Designing a minibinder against a BlaI/MecI/CopY family regulator

A phenylalanine sits on one helix of this target, offering a greasy ring between a lysine and an arginine. The target is a BlaI/MecI/CopY family transcriptional regulator from Butyrivibrio, possibly just one domain of it, and the binder is a helical protein of 63 residues. All structures and effects on binding here come from a prediction model, so they are informed guesses and not measurements.

Target: MKSYSLNTREKTIMELLWSSDTGLTSIEMLNKLDDADWNKLNIFRTINSLIDKDLIKVSGFEQYNTQYARRFTYSITQEEYAARLLEAGGLTFRSLGNIAMAMIKNDGDEDEDSREELIESLQEIIDNLKKESSEKNKQER

Starting binder: MTREEIRELAKEAFEEYIKNGMNMKKYWRLQKRIVKENGFTEEEELLLMEFAEQFVSEYMASQ

The predicted pose of the binder on its target:
């Protein structure tokens, strides 16, 4: 669990990157945060801490003026990160349906639209697992 | 520590980074070690990181 624990600044940067389609440079992150609590030094420190945890990576370079800036993006999705936290806490893929139902109940509001979306999502997972199983059998040699 | 002295430390760290196969985790850990061993102020730490970025930028431009 220690290698996946995020402090407040790390969580903020991860959430920013998870909401970005293309990744961000450090200056773009600083501009989007628009918060007196952020400066260039703590952005660098936070980025480098996340690199050390294998949660972000350099995805490219952006040229502006006479310099190149590194562009960063996530190495794992937000869902993958959540799954790692659950597994570290002792929950497994077999708990998936129970976790989804608990999240619905925890919201304090169950409606038919949310239940239908859950059912559709679960059906897609089932279909994909069946397709993967069939593909593995065909590739067996 | 002077700006030029910090630049030289950043250059040595960059050369080690290249030698290690451009491993970003090792590069960050090396920078962190330099900051700790030399007792850098926040201004000195920022300057080290800015030099590190400049060396990466110059290397990429030369490829």
């Amino acid at each position: 669990m220690k290698s996946y624990s995020l402090n407040t600044r790390e969580k903020t940067i991860m959430e920013l990157l998870w909401s970005s389609d293309t990744g961000l440079t450090s200056i773009e992150m600083l501009n989007k945060l628009d918060d007196a609590d952020w400066n260039k030094l703590n952005i660098f420190r936070t980025i480098n801490s996340l690199i050390d945890k294998d949660l972000i990576k350099v995805s490219g370079f952006e040229q502006y003026n006479t310099q190149y800036a590194r562009r960063f993006t996530y190495s794992i999705t937000q869902e993958e990160y959540a799954a790692r936290l659950l597994e570290a806490g002792g929950l497994t893929f077999r708990s998936l349906g129970n976790i989804a139902m608990a999240m619905i109940k925890n919201d304090g509001d169950e409606d038919e639209d949310s239940r239908e979306e859950l059912i559709e999502s679960l059906q897609e997972i089932i279909d994909n697992l069946k397709k993967e199983s069939s593909e593995k059998n065909k590739q067996e040699r | 520590m002077t700006r030029e002295e910090i630049r030289e430390l950043a250059k040595e760290a960059f050369e080690e980074y290249i030698k290690n196969g451009m491993n970003m985790k090792k590069y960050w850990r090396l920078q962190k070690r330099i900051v700790k061993e030399n007792g850098f102020t926040e201004e000195e730490e920022l300057l080290l990181m800015e030099f590190a970025e400049q060396f990466v930028s110059e290397y990429m431009a030369s490829q």

That phenylalanine is the target's F44. The binder's third helix lies across it and its neighbors K40, L41 and R45, then reaches a strand region carrying F61, Y68 and R70. The binder's second helix faces the target's D52 and D54. Each mutant is compared with the template, the best design so far, and mutations always refer to the binder.

The first mutant pairs E45->F with E53->D, both in the third helix, and ranks far lower. In the template, E45 rests on the target's L41 and forms a salt bridge with R45, while E53 pairs with the target's R70. The mutant has no reliable docked position, and either change could be responsible.

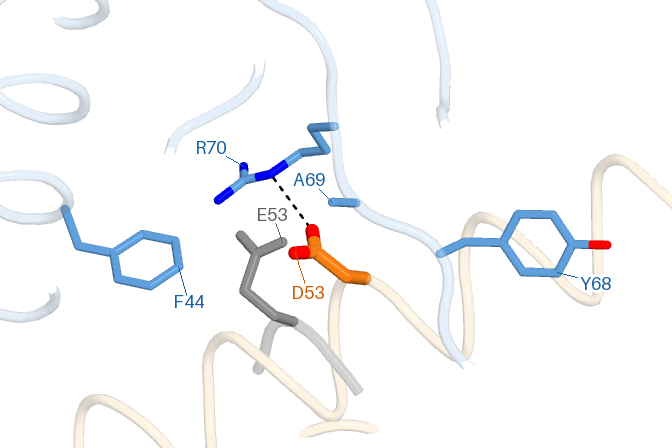
E53->D near the target's F44, Y68 and R70, with the old side chain in gray, the new one in orange and target residues in blue. Dashes in these pictures mark polar contacts in a single prediction; some don't hold up in repeat predictions, and the text doesn't count them.

E53->D alone leaves predicted binding about the same. The shorter acid still pairs with the target's R70 and now touches F44, which points to E45->F as the trouble in the previous pair. The template keeps E53.

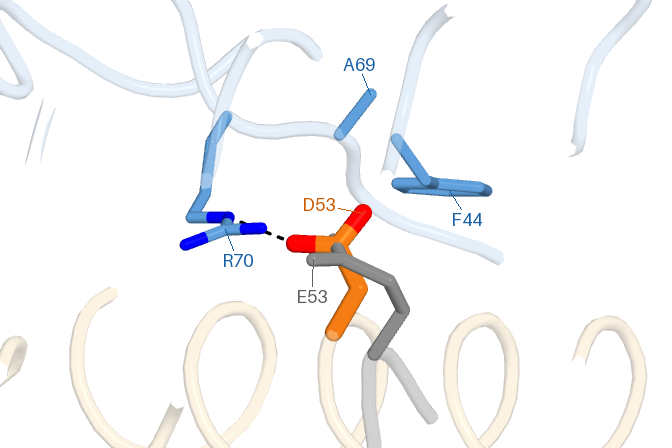
E53->D with the target's F44, A69 and R70.

V56->E, further along the third helix, is predicted to strengthen binding. The valine only grazes the target's F61, whereas the longer glutamate lies against F61 and R70 and forms a salt bridge with the arginine. The binder's E53 switches from R70 to the target's K40, so each acid now has a basic partner, a plausible source of the gain. This mutant becomes the template.

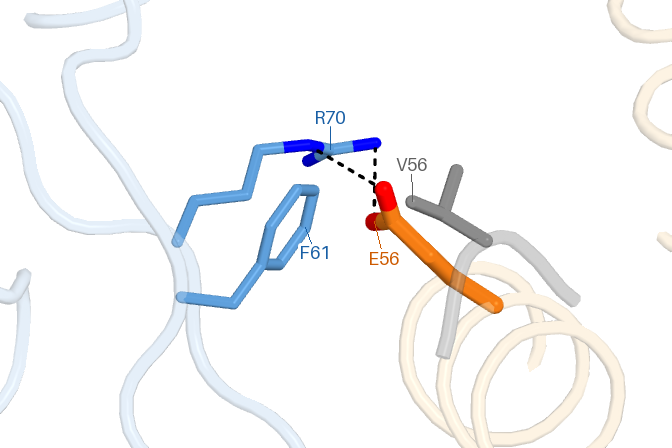
V56->E with the target's F61 and R70.

For Y17->F in the first helix with S57->Q in the third, the predicted effect is negative. Position 17 only brushes the target's R70 with either ring. S57 hydrogen-bonds to the target's Q67 and the backbone of Y68, and glutamine keeps only the backbone bond, though it touches both residues. Binder contacts with the target's F44 and K40 also slip, so the larger side chain may shift the helix, but the missing hydroxyl at 17 could matter too.

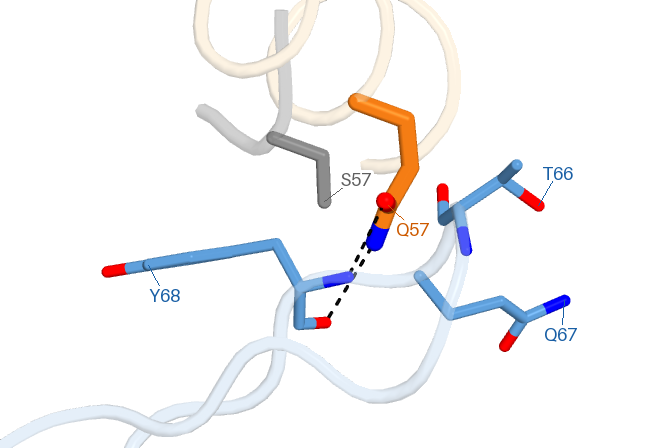
S57->Q with the target's T66, Q67 and Y68.

M24->W and K25->Y, in the second helix, are predicted to weaken binding greatly. M24 nestles against the target's I51, V58 and R70, and K25 touches D52 and forms a salt bridge with D54. The model cannot place the mutant with confidence. Two bulky rings may crowd this edge, and the lysine's charge is gone as well.

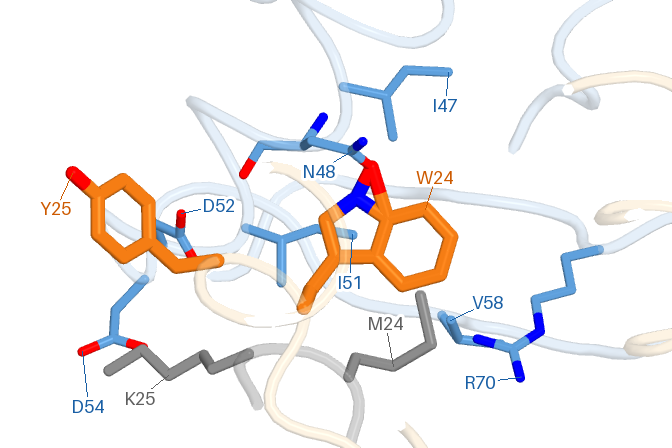
M24->W and K25->Y with target residues including I51, D52, D54 and R70.

Combining E42->R and L46->F in the third helix also ranks far lower. E42 pairs with the target's R45, and L46 fits against K40, L41 and F44. No dependable complex emerges. An arginine facing an arginine should repel, and the ring may be too big, but the two effects cannot be separated.

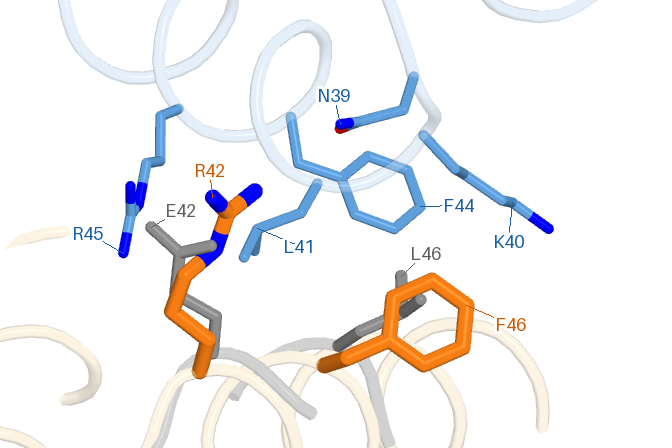
E42->R and L46->F with the target's K40, L41, F44 and R45.

With K25->L and A61->Q, the predicted effect is strongly negative, and the docking is again uncertain. The binder's A61, near the end of the third helix, hardly reaches the target's Y68, while K25 supplies the salt bridge to D54. Losing that charge is the likelier cause, although K25 is not changed alone.

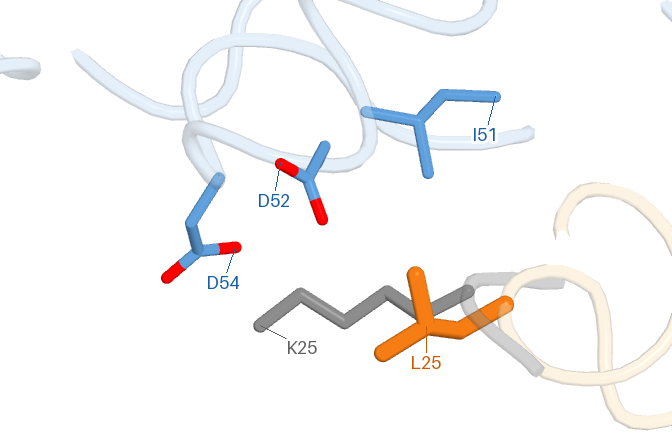
K25->L with the target's I51, D52 and D54.

E45->Q by itself is predicted to weaken binding sharply. Glutamine is nearly the same shape as glutamate and could presumably still rest on the target's L41, but it cannot form the salt bridge with R45. The model finds no convincing fit, which suggests that the negative charge is what counts here.

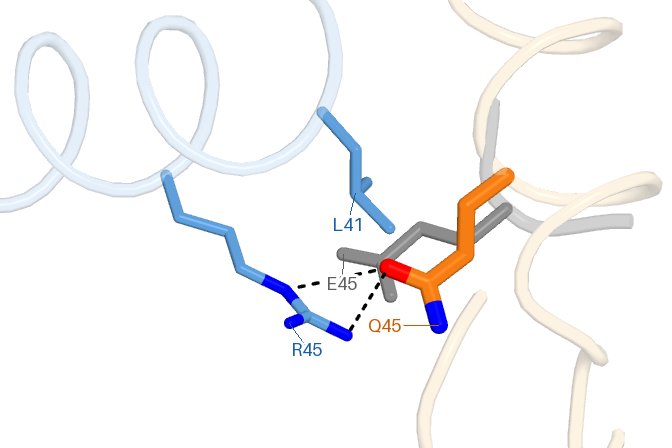
E45->Q with the target's L41 and R45.

Q31->Y in the second helix, together with A52->L in the third, ranks higher. Neither original residue touches the target consistently, nor does the new leucine, but the tyrosine settles against the target's F44. The binder's W28 joins it there, and M49 takes over from L46 against the target's K40 and L41. Burying F44 among rings is an appealing explanation, though L52 may help from within the binder. Both mutations enter the template.

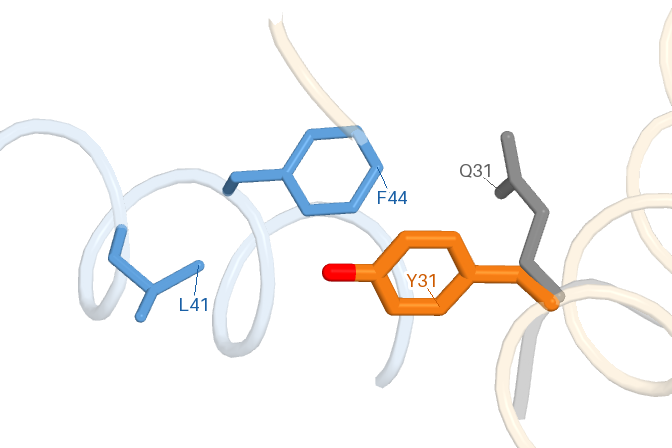
Q31->Y with the target's L41 and F44.

Y31->N has a large negative predicted effect. The small, polar asparagine loses hold of the target's F44, while the binder's W28 lets go of R45 and M49 of L41. This supports the idea that the ring at 31 does real work in the template.

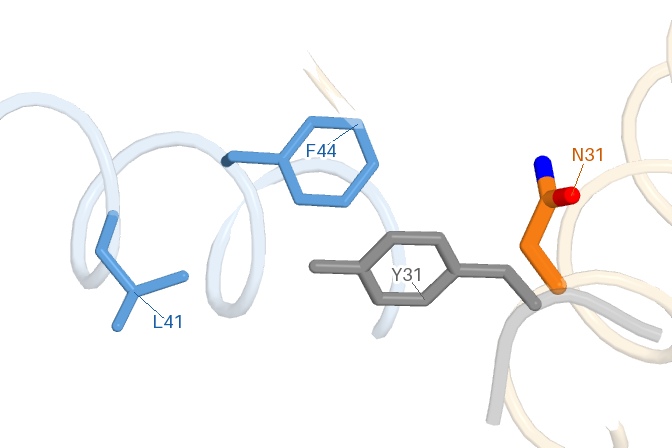
Y31->N with the target's L41 and F44.

The pair M24->D and T41->D is predicted to strengthen binding. At 24, aspartate trades the methionine's packing against the target's I51 and R70 for a salt bridge with R70, and the binder's E56 gains contact with F61. Position 41, in the loop before the third helix, has no lasting target contact either way. The new charge pair is the visible explanation, but the loop may contribute, and both mutations are carried forward.

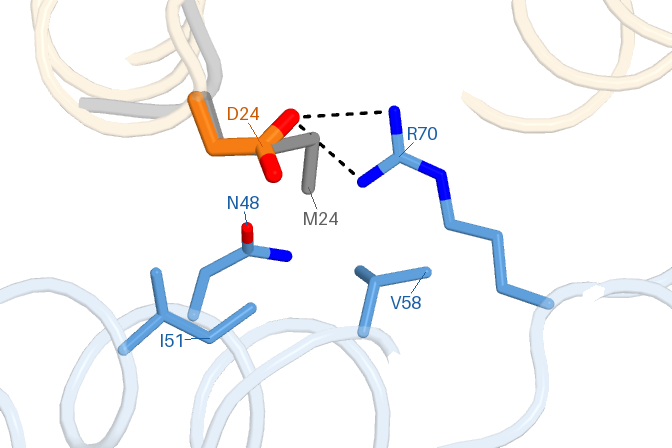
M24->D with the target's N48, I51, V58 and R70.

E43->D, early in the third helix, makes little difference to the ranking. Neither acid engages the target and the charge is unchanged, so the template stays as it is.

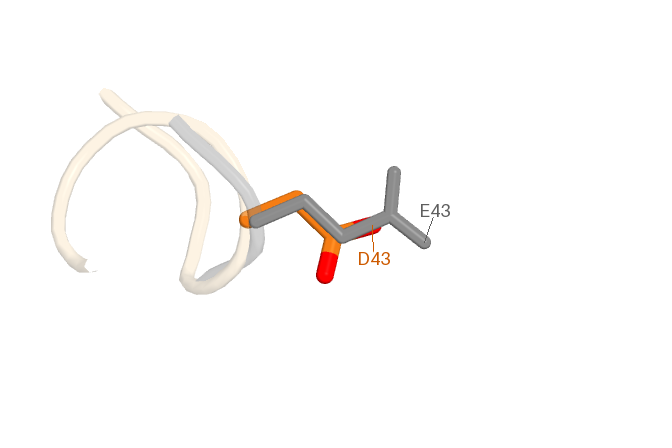
E43->D, with no target residue close enough to draw.

Y31->F with E56->W ranks lower. Phenylalanine still meets the target's F44. Tryptophan covers the target's F61, Y68 and R70 but gives up the glutamate's salt bridge to R70. The extra packing probably fails to repay the lost charge, although removing the hydroxyl at 31 may also cost something.

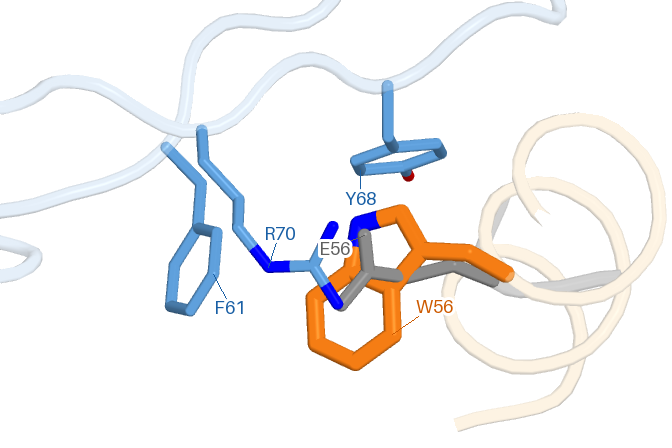
E56->W with the target's F61, Y68 and R70.

Reversing a charge in the first helix with E16->K has an essentially neutral predicted effect. Both side chains stay clear of the target, and the mutation is not kept.

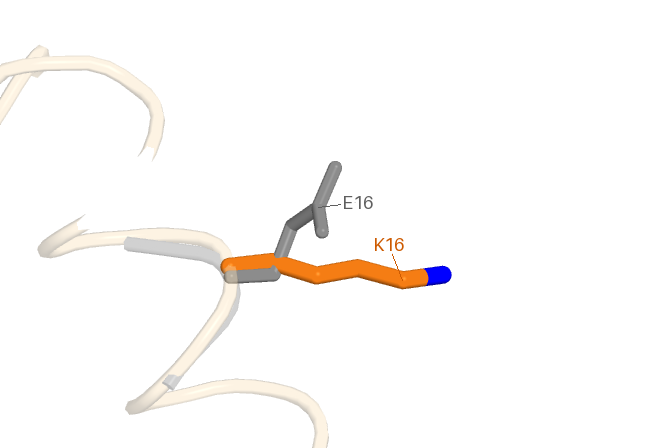
E16->K, with no target residue nearby.

E45->Y plus S57->D is predicted to weaken binding severely, leaving no trustworthy arrangement of the two proteins. Tyrosine removes the charge facing the target's R45, as phenylalanine and glutamine did. Aspartate may also disturb the serine's hydrogen bonds to the target's Q67 and Y68, but its share is unknown.

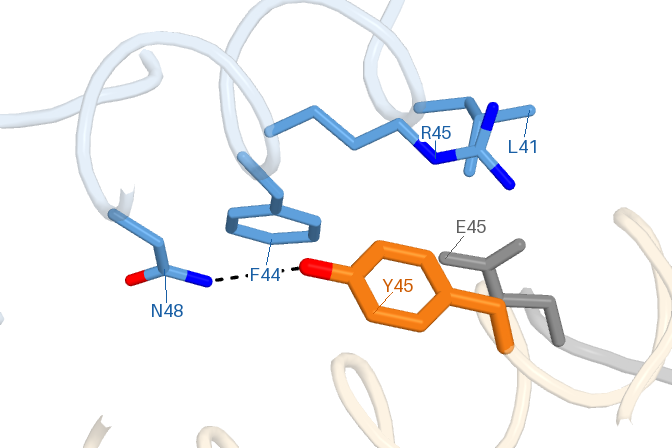
E45->Y with the target's L41, F44, R45 and N48.

When E45->Y comes with E56->P instead, the mutant likewise ranks far lower and has no settled position. The acids that pair with the target's R45 and R70 both disappear, and proline is likely to distort the third helix.

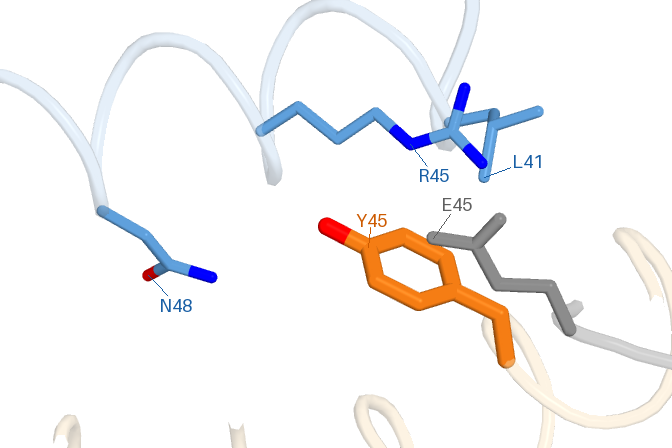
E45->Y with the target's L41, R45 and N48.

F40->L, in the binder's loop before the third helix, leaves predicted binding roughly where it was. Neither hydrophobic residue makes steady contact with the target, and the template keeps its phenylalanine.

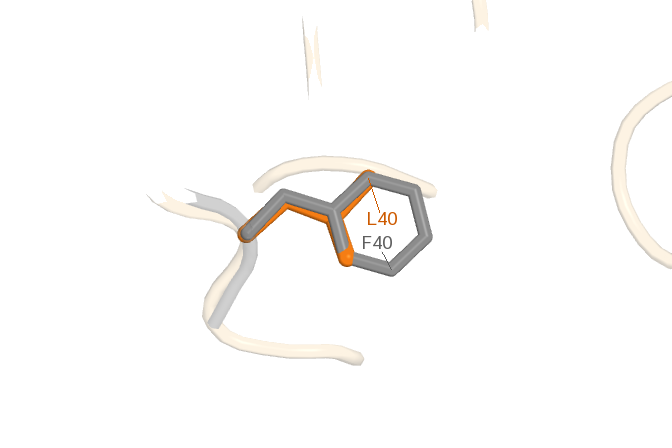
F40->L, with no target residue in range.

The best design carries M24->D, Q31->Y, T41->D, A52->L and V56->E. It ranks far higher than the start, and its interface is predicted with confidence.

Final binder: MTREEIRELAKEAFEEYIKNGMNDKKYWRLYKRIVKENGFDEEEELLLMEFLEQFESEYMASQ

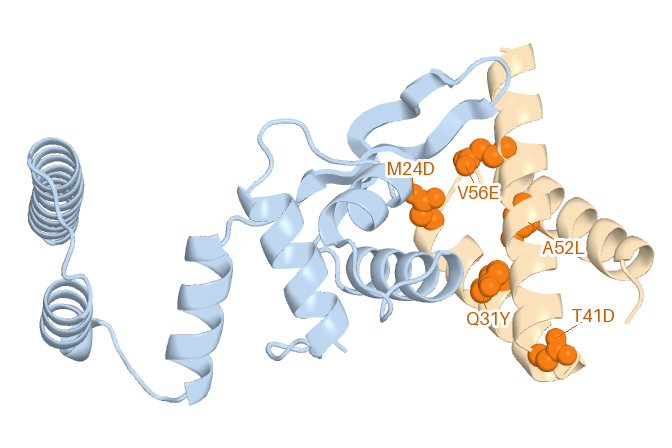
The final complex, with the target in pale blue, the binder in pale orange and side chains that differ from the start as orange spheres.

The predictions favor a binder that covers the target's F44 with large nonpolar side chains and answers the surrounding charges. On the binder, Y31, W28 and M49 provide that cover, while E45 pairs with the target's R45, E50 and E53 with K40, and K25 with D54. The target's R70 suits acids at 24 and 56, joined by a hydrogen bond from the binder's Y17. Toward the end of the third helix, the small S57 hydrogen-bonds to the target's Q67 and Y68, and M60 lies against F61 and Y68.

The clearest things to avoid, by these predictions, are removing the charge at binder position 45 and putting a small polar residue at 31. Evidence from paired mutations also argues against losing K25, placing a positive charge at 42, adding bulk at 24, 46 or 57, and replacing the acid at 56 with a ring or proline. The substitutions tried at 16, 40 and 43, away from the interface, barely move the ranking.